Interviewer: The target is an anti-sigma factor antagonist from Bacilli, possibly a single domain of it: MNLQVDLHEENSVQHFKVVGEIDAFTAPVLREKLSEHPVKEGMKAEIDLSDVEYMDSTGLGVFVGYFKQVKESGGQVKITGLSPRLKRLFDITGLDEVMDIEAHKEDKGGFNDATV

The starting binder is an antibody Fv: VH: DVQLQESGPSLVKPSQTLSLTCSVTGDSVADGFWSWIRKFPGNRLEYMGYVFPLGITNYNPSLKSRISITRDTSKNQYYLDLNSVTTEDTATYYCANFTLSYWGQGTLVTVSA VL: DIVLTQSPATLSVTPGNSVSLSCRASQSVGRRLHWYQQKSHESPRLLIKYASELMSGIPSRFSGSGSGTDFTLSINSVETEDFGMYFCQQRGLFSQTFGGGTKLEIK

The two are predicted to dock like this:
Amino acid sequence: MNLQVDLHEENSVQHFKVVGEIDAFTAPVLREKLSEHPVKEGMKAEIDLSDVEYMDSTGLGVFVGYFKQVKESGGQVKITGLSPRLKRLFDITGLDEVMDIEAHKEDKGGFNDATV
Amino acid sequence: DVQLQESGPSLVKPSQTLSLTCSVTGDSVADGFWSWIRKFPGNRLEYMGYVFPLGITNYNPSLKSRISITRDTSKNQYYLDLNSVTTEDTATYYCANFTLSYWGQGTLVTVSA
Amino acid sequence: DIVLTQSPATLSVTPGNSVSLSCRASQSVGRRLHWYQQKSHESPRLLIKYASELMSGIPSRFSGSGSGTDFTLSINSVETEDFGMYFCQQRGLFSQTFGGGTKLEIK
Repeated sequence: MNLQVDLHEENSVQHFKVVGEIDAFTAPVLREKLSEHPVKEGMKAEIDLSDVEYMDSTGLGVFVGYFKQVKESGGQVKITGLSPRLKRLFDITGLDEVMDIEAHKEDKGGFNDATV
Repeated sequence: DVQLQESGPSLVKPSQTLSLTCSVTGDSVADGFWSWIRKFPGNRLEYMGYVFPLGITNYNPSLKSRISITRDTSKNQYYLDLNSVTTEDTATYYCANFTLSYWGQGTLVTVSA
Repeated sequence: DIVLTQSPATLSVTPGNSVSLSCRASQSVGRRLHWYQQKSHESPRLLIKYASELMSGIPSRFSGSGSGTDFTLSINSVETEDFGMYFCQQRGLFSQTFGGGTKLEIK
């Protein structure tokens, strides 16, 4: 079970692409990869989850922690590419309304949030 | 069929630490998103804080210097510690999940000399 | 911090009549506004999540509306079992606050 995290910067935005499964085995790897690029004041990050096949509440914990850290530094985090299954996980936990989330383009009746 | 149950002392003396336990059945504390809430005499509710997976917490600013919410995932429990209590901390304390769709029955804690 | 103001503080109603309870937020909360009922000696019960989504097992005489700063809980044809306290709550990552409550009582 593997997790891959790719990072590139474009237009002063840090773009993270996450591939695979996010669970108790891989969540520490994800946390480490996110922390390899220290949060700076006013930082902008996009986290693309379109190739994440599975995520549980431990994975949500990693993203909540990262989001809090960036927001406390005056930055912004956007999560993109959520499948309907993953978006339901954000819904059930109540996190979809507090994070800047764009639905996958194939979603019907999608919820478009621009919250920070 | 998630169930939460508060336990702890019903009487605490001023300046001591109020310590409560929430025992959870039907769900995993390690994977869950958990809260503490209290209700004062006079029917005012106050959200105290949460603990999320990986030990991530957020506390009501009015309590920040006095509150700690922790977990013991091996016992499937999470805890509230409130330091330096006064009579103004007399309340019914509830544990609940983060969305507040499951609540414990509540436990009255009286702070009195 | 986000302040939720509920009005009226007390609402007296004859069973069979309909009522509306108001909750106003000091700043926009989008649709992240939830409604709870609490009867004497019971834990709060979630009635409506996200302003208008009725929870399973809640009678259809309850409904919610609003977004942003102004929210309403409506009870069509109040029944005797509906008397008690009603609270609104907003929930975000850094802030989770309750309104002061509305007491619904028999007239």

Which site are we discussing?

Designer: A mostly helical surface of the target, largely within Ser57 to Glu72 and Ile92 to Asp100. Antibody residues carry VH or VL and are numbered sequentially along each chain; all others are the target's. Every structure and binding outcome here is computed, not measured. The starting antibody, our current lead, has no reliably modelled binding position.

Interviewer: What does VH Phe52 to Trp do, in CDR-H2?

Designer: Predicted affinity is lower. The aromatic ring grows, but neither version docks convincingly, so there are no contacts to explain the drop.

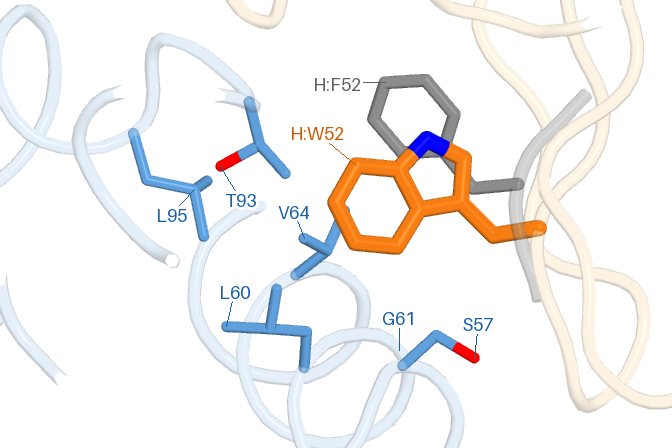
VH Phe52 to Trp with the target's Leu60, Gly61 and Val64, showing the old side chain in gray, the new in orange and target residues in blue. Dashes in these pictures mark polar contacts in a single prediction; a bond that most other predictions lack is treated as absent in the text.

Interviewer: How about VH Asn58 to Trp in CDR-H2, with VL Leu93 to Met in CDR-L3?

Designer: The pair lowers predicted affinity. One adds bulk and the other flexibility, but the placement stays uncertain and their effects can't be separated.

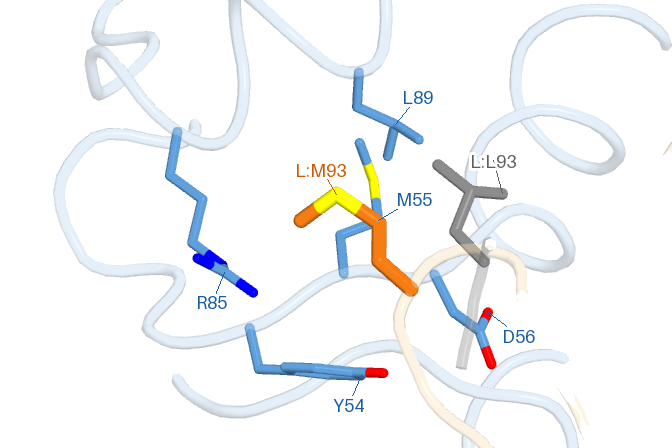
VL Leu93 to Met with the target's Tyr54, Met55 and Leu89, the old binder overlaid on the new pose.

Interviewer: And VL Phe94 to Arg, in CDR-L3?

Designer: That variant has lower predicted affinity too. A positive charge replaces a hydrophobic ring, with no dependable interface to show why that matters.

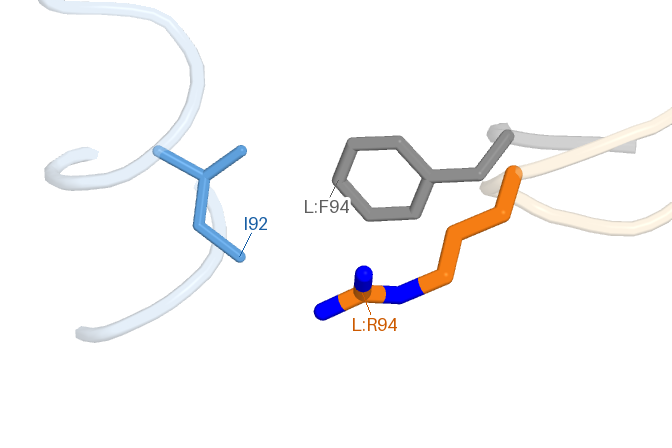
VL Phe94 to Arg with the target's Ile92, the old binder overlaid on the new pose.

Interviewer: What about VH Pro53 to Ile, in CDR-H2?

Designer: Predicted affinity falls. Proline may help hold the loop's shape, though that is a guess without a trustworthy complex.

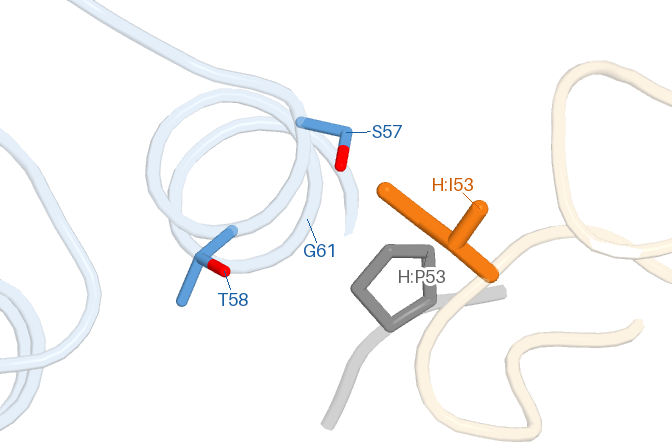
VH Pro53 to Ile with the target's Ser57, Thr58 and Gly61.

Interviewer: In CDR-H1, what comes of VH Phe33 to Tyr?

Designer: Lower predicted affinity. The ring gains a hydroxyl, and where the antibody sits remains unresolved.

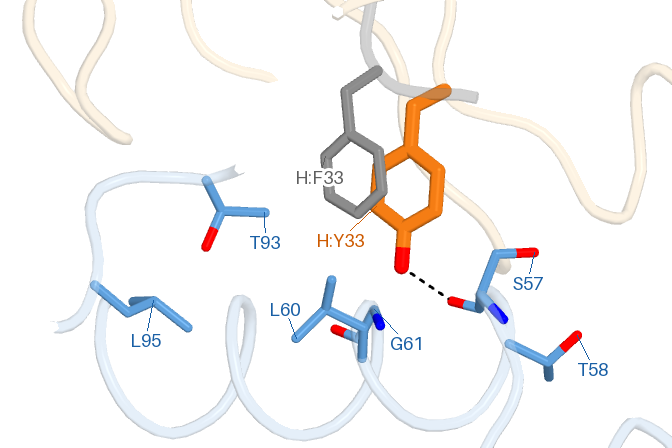
VH Phe33 to Tyr with the target's Ser57, Leu60, Thr93 and Leu95.

Interviewer: And VH Pro53 to Tyr?

Designer: Predicted affinity is lower, as with isoleucine. Both replacements are larger and free the backbone, but no reliable contacts tell us whether either property is responsible.

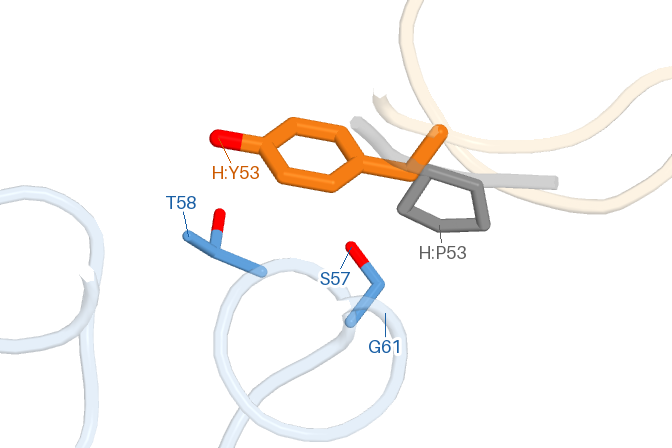
VH Pro53 to Tyr with the target's Ser57, Thr58 and Gly61.

Interviewer: What happens with VL Tyr50 to Trp, in CDR-L2?

Designer: Predicted affinity is much higher, and this becomes the current lead. The antibody now settles into a credible position, with VL Trp50 against Asp96 and Glu97. The broad indole probably offers a better shelf for the carbon portions of these acidic side chains, helping anchor the complex.

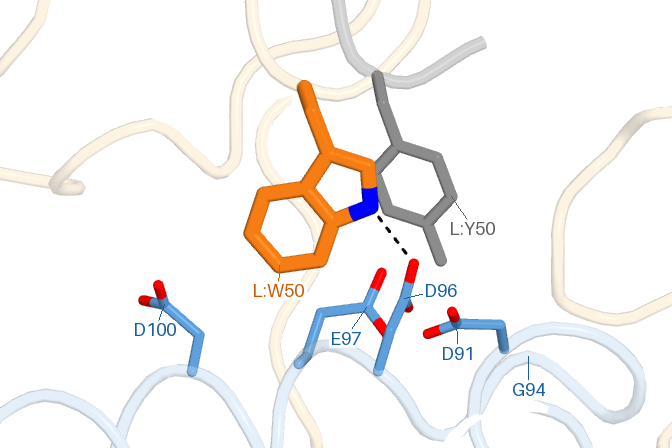
VL Tyr50 to Trp with the target's Gly94, Asp96 and Glu97.

Interviewer: With that in place, what about VL Gly92 to Gln, in CDR-L3?

Designer: It gives higher predicted affinity and is carried forward. The glycine only grazes Glu97, and the glutamine only grazes Val98, so the benefit looks indirect. VL Arg32 gains hydrogen bonds to the backbone of Glu97 and Met99, and VH Ile56 meets Val64, although VH Asn58 loses its hydrogen bond to Lys68. Replacing a flexible glycine may steady the loop and reseat its neighbours.

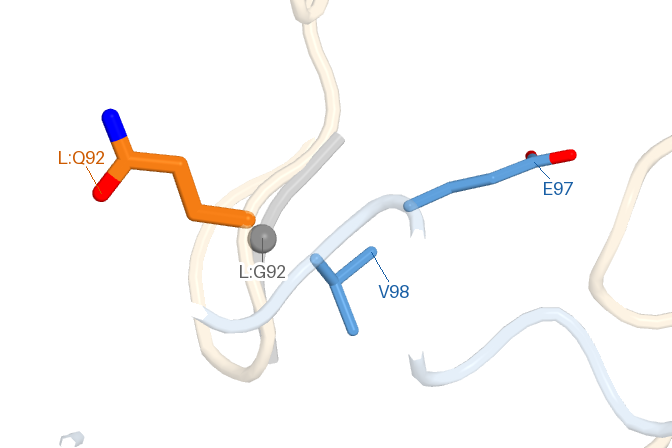
VL Gly92 to Gln with the target's Glu97 and Val98.

Interviewer: How does VH Leu54 to Tyr, in CDR-H2, fare together with VL Leu93 to Ile?

Designer: Predicted affinity is far lower. VH Leu54 lies against Arg31, Thr58 and Val62, and tyrosine gives up Thr58. VL Leu93 nestles among Val64, Phe67, Val98 and Val116, with a backbone-to-backbone hydrogen bond to Val98. Isoleucine loses that bond along with Phe67 and Val116, while VL Arg32 slips off Val98. Branching nearer the backbone may suit this hydrophobic patch poorly, but either substitution could be responsible.

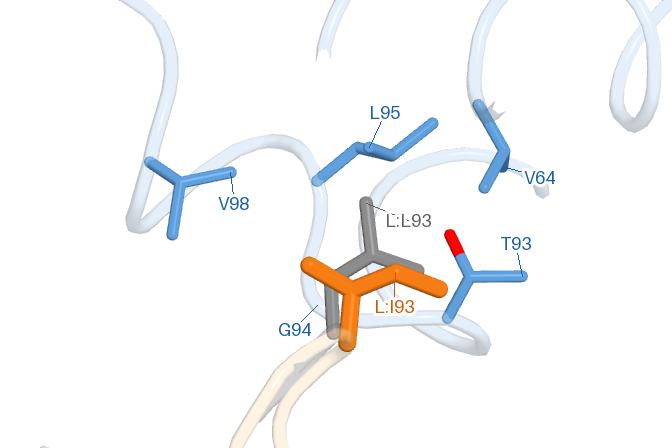
VL Leu93 to Ile with the target's Val64, Leu95 and Val98, the old binder overlaid on the new pose.

Interviewer: What about VH Phe33 to Pro?

Designer: Predicted affinity is essentially unchanged, so the current lead stays. Phenylalanine covers Ser57, Leu60, Thr93 and Leu95, while proline reaches only Thr93. VL Arg32 also stops resting on Glu97, and VL Leu93 loses Val64 and its backbone bond to Val98. However, VH Phe52 picks up Leu60 and Gly61, and VH Asp31 gains a hydrogen bond to Ser57, which may compensate.

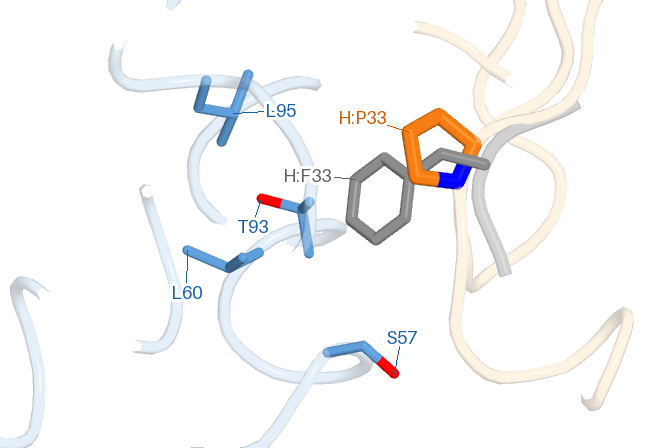
VH Phe33 to Pro with the target's Ser57, Leu60, Thr93 and Leu95.

Interviewer: And VH Leu54 to Arg?

Designer: Predicted affinity drops sharply. Leucine's contacts with Arg31, Thr58 and Val62 give way to a complex that can't be placed reliably. Repulsion from Arg31 is plausible, as is excess size, which would also fit the earlier tyrosine variant.

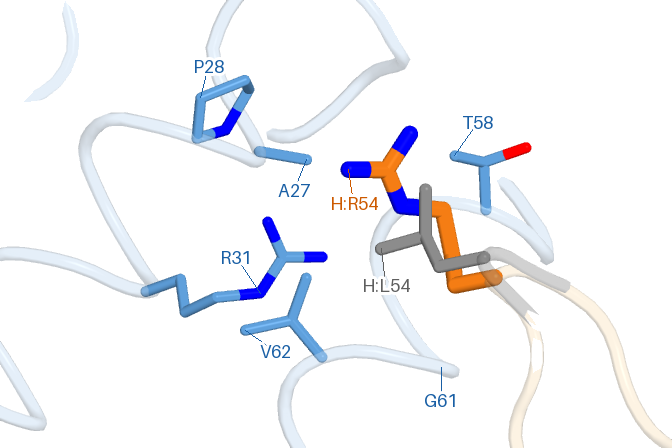
VH Leu54 to Arg with the target's Arg31, Thr58 and Val62.

Interviewer: How does VH Phe33 to Tyr behave in the current lead?

Designer: Once again, predicted affinity is lower. Tyrosine keeps Ser57, Thr93 and Leu95 and adds a hydrogen bond to the Ser57 backbone, but loses Leu60, while VH Ile56 leaves Val64. Since proline is tolerated without Leu60, I suspect the extra hydroxyl is awkward to accommodate. A new hydrogen bond need not pay for the adjustments around it.

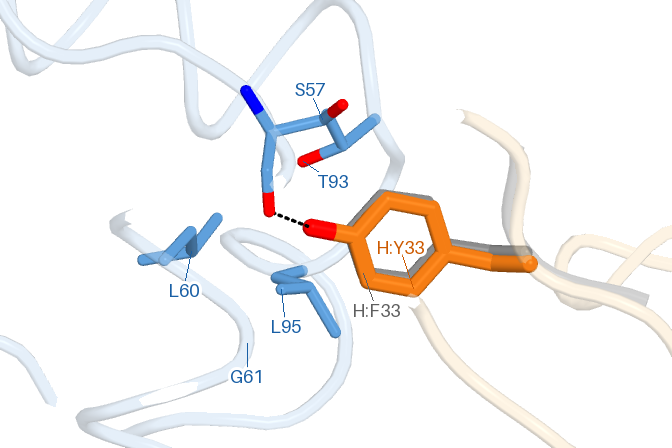
VH Phe33 to Tyr with the target's Ser57, Leu60, Thr93 and Leu95.

Interviewer: What does VL Leu93 to Arg do?

Designer: It makes predicted affinity much lower, and the docking becomes uncertain. Leucine's partners, Val64, Phe67, Val98 and Val116, are all nonpolar, so they would offer little to a buried charge. This single substitution shows that the position is sensitive in its own right.

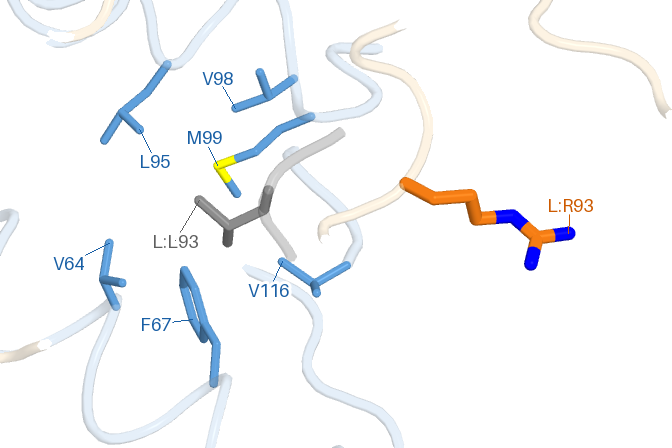
VL Leu93 to Arg with the target's Val64, Phe67, Val98 and Val116, the variant overlaid on the earlier pose.

Interviewer: And VH Tyr50 to Arg, in CDR-H2, with VL Leu93 to Ala?

Designer: Much lower predicted affinity, again without a dependable binding position. VH Tyr50 only brushes Val64, and arginine would bring a charge near it. Alanine is probably too short to fill the patch VL Leu93 occupies. That fits a preference for leucine's shape, though the pair leaves the cause open.

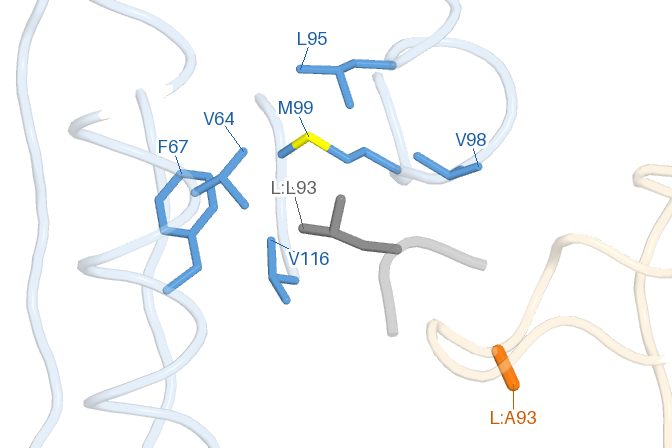
VL Leu93 to Ala with the target's Val64, Phe67, Val98 and Val116, the variant overlaid on the earlier pose.

Interviewer: What about VH Gly32 to Lys in CDR-H1, with VH Phe98 to Leu in CDR-H3?

Designer: Predicted affinity is higher, and both substitutions enter the current lead. The glycine has no consistent partner, whereas lysine lies against Ile92 and Thr93, presumably using its long carbon chain. At VH position 98, phenylalanine contacts only Val98, while the smaller leucine also reaches Gly94 and Glu97. Nearby, VH Phe33 trades Ser57 and Leu60 for Gly94, and VH Asp31 rests on Ser57, hydrogen bonding through its side chain instead of its backbone. The fit around Gly94 seems closer, but neither substitution can take the credit alone.

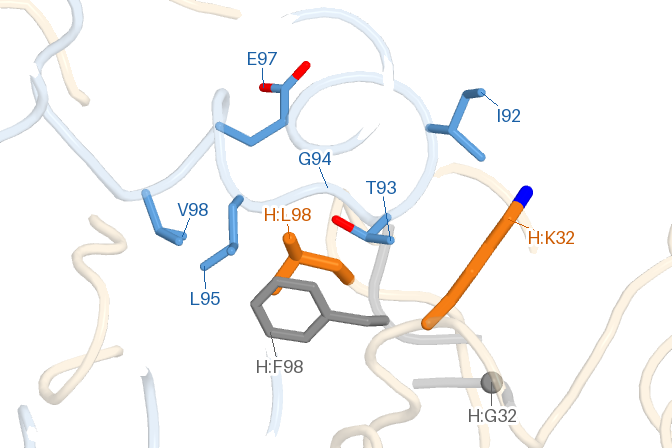
VH Gly32 to Lys and VH Phe98 to Leu with the target's Ile92, Thr93, Gly94, Glu97 and Val98.

Interviewer: How about VH Leu98 to Met, with VL Arg32 to Pro in CDR-L1?

Designer: Together they leave predicted affinity far lower. VL Arg32 hydrogen bonds to the backbone of Glu97 and Met99, rests on Val98 and Met99, and forms a salt bridge with Asp100. Proline holds none of these. Methionine keeps Val98 but loses Gly94 and Glu97, and VH Phe33 comes away from Gly94 and Val98, although VL Leu93 gains Leu95. Losing the arginine's network is a likely cause, but the methionine may contribute.

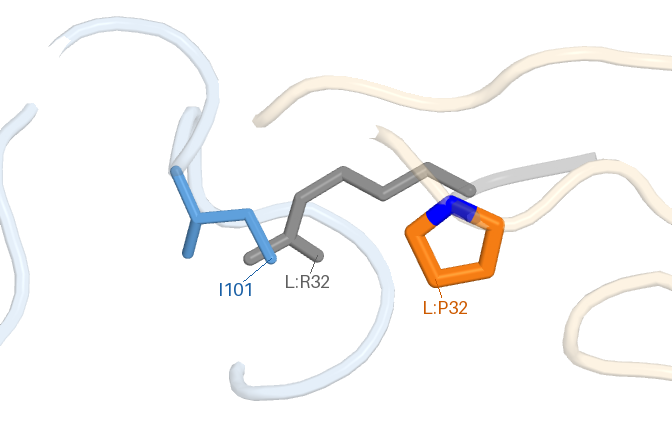
VL Arg32 to Pro with the target's Ile101, the old binder overlaid on the new pose.

Interviewer: And VH Ile56 to Val, in CDR-H2?

Designer: Predicted affinity stays about level, so the current lead is retained. Both side chains sit on Gly61 and Gly65, where the helix exposes a flat surface. Valine adds Val64, while VH Leu98 loses Glu97. Either branched hydrophobic residue appears adequate here.

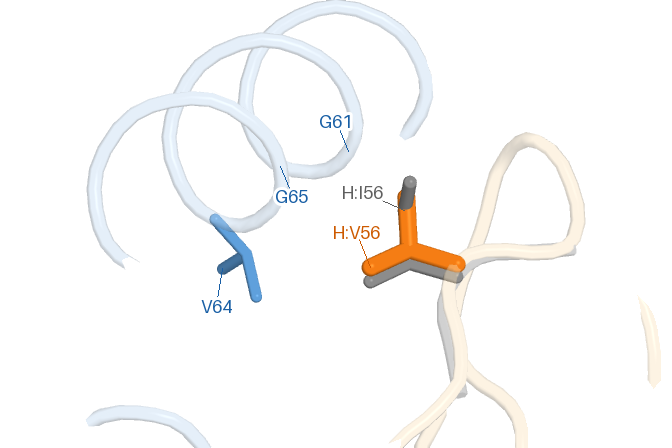
VH Ile56 to Val with the target's Gly61, Val64 and Gly65.

Interviewer: Which design comes out best overall?

Designer: The one combining VL Tyr50 to Trp, VL Gly92 to Gln, VH Gly32 to Lys and VH Phe98 to Leu. Its predicted affinity is far higher than the starting antibody's, and its interface is modelled with confidence. Its sequence is: VH: DVQLQESGPSLVKPSQTLSLTCSVTGDSVADKFWSWIRKFPGNRLEYMGYVFPLGITNYNPSLKSRISITRDTSKNQYYLDLNSVTTEDTATYYCANLTLSYWGQGTLVTVSA VL: DIVLTQSPATLSVTPGNSVSLSCRASQSVGRRLHWYQQKSHESPRLLIKWASELMSGIPSRFSGSGSGTDFTLSINSVETEDFGMYFCQQRQLFSQTFGGGTKLEIK

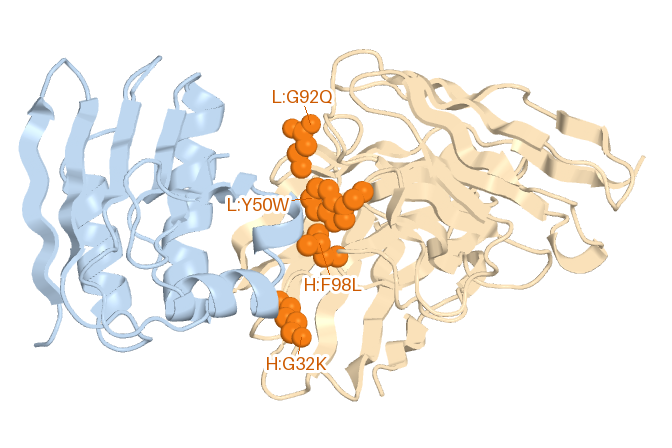
The whole final complex, with the target in pale blue, the binder in pale orange and side chains that differ from the start as orange spheres.

Interviewer: So what does this target want from a binder?

Designer: Around Glu97 to Asp100, the predictions favor a large aromatic and positive charges. VL Trp50 rests on Glu97 and hydrogen bonds to it, framework residue VL Lys49 forms a salt bridge with it, and VL Arg32 engages Asp100 and the neighbouring backbone. Glutamine is preferred to glycine at VL position 92, apparently as indirect support.

Elsewhere they favor well-fitted hydrophobic side chains: VL Leu93 against Phe67, Val98 and Val116, with VL Phe94 beside it, and VH Phe52, VH Leu54 and isoleucine or valine at VH position 56 along the helix around Gly61. VH Lys32 and VH Leu98 are favored as a pair, covering Ile92 to Gly94, Glu97 and Val98.

They argue against arginine at VH position 54 or VL position 93 and tyrosine at VH position 33, and, less conclusively, against replacing VH Pro53 or VL Arg32.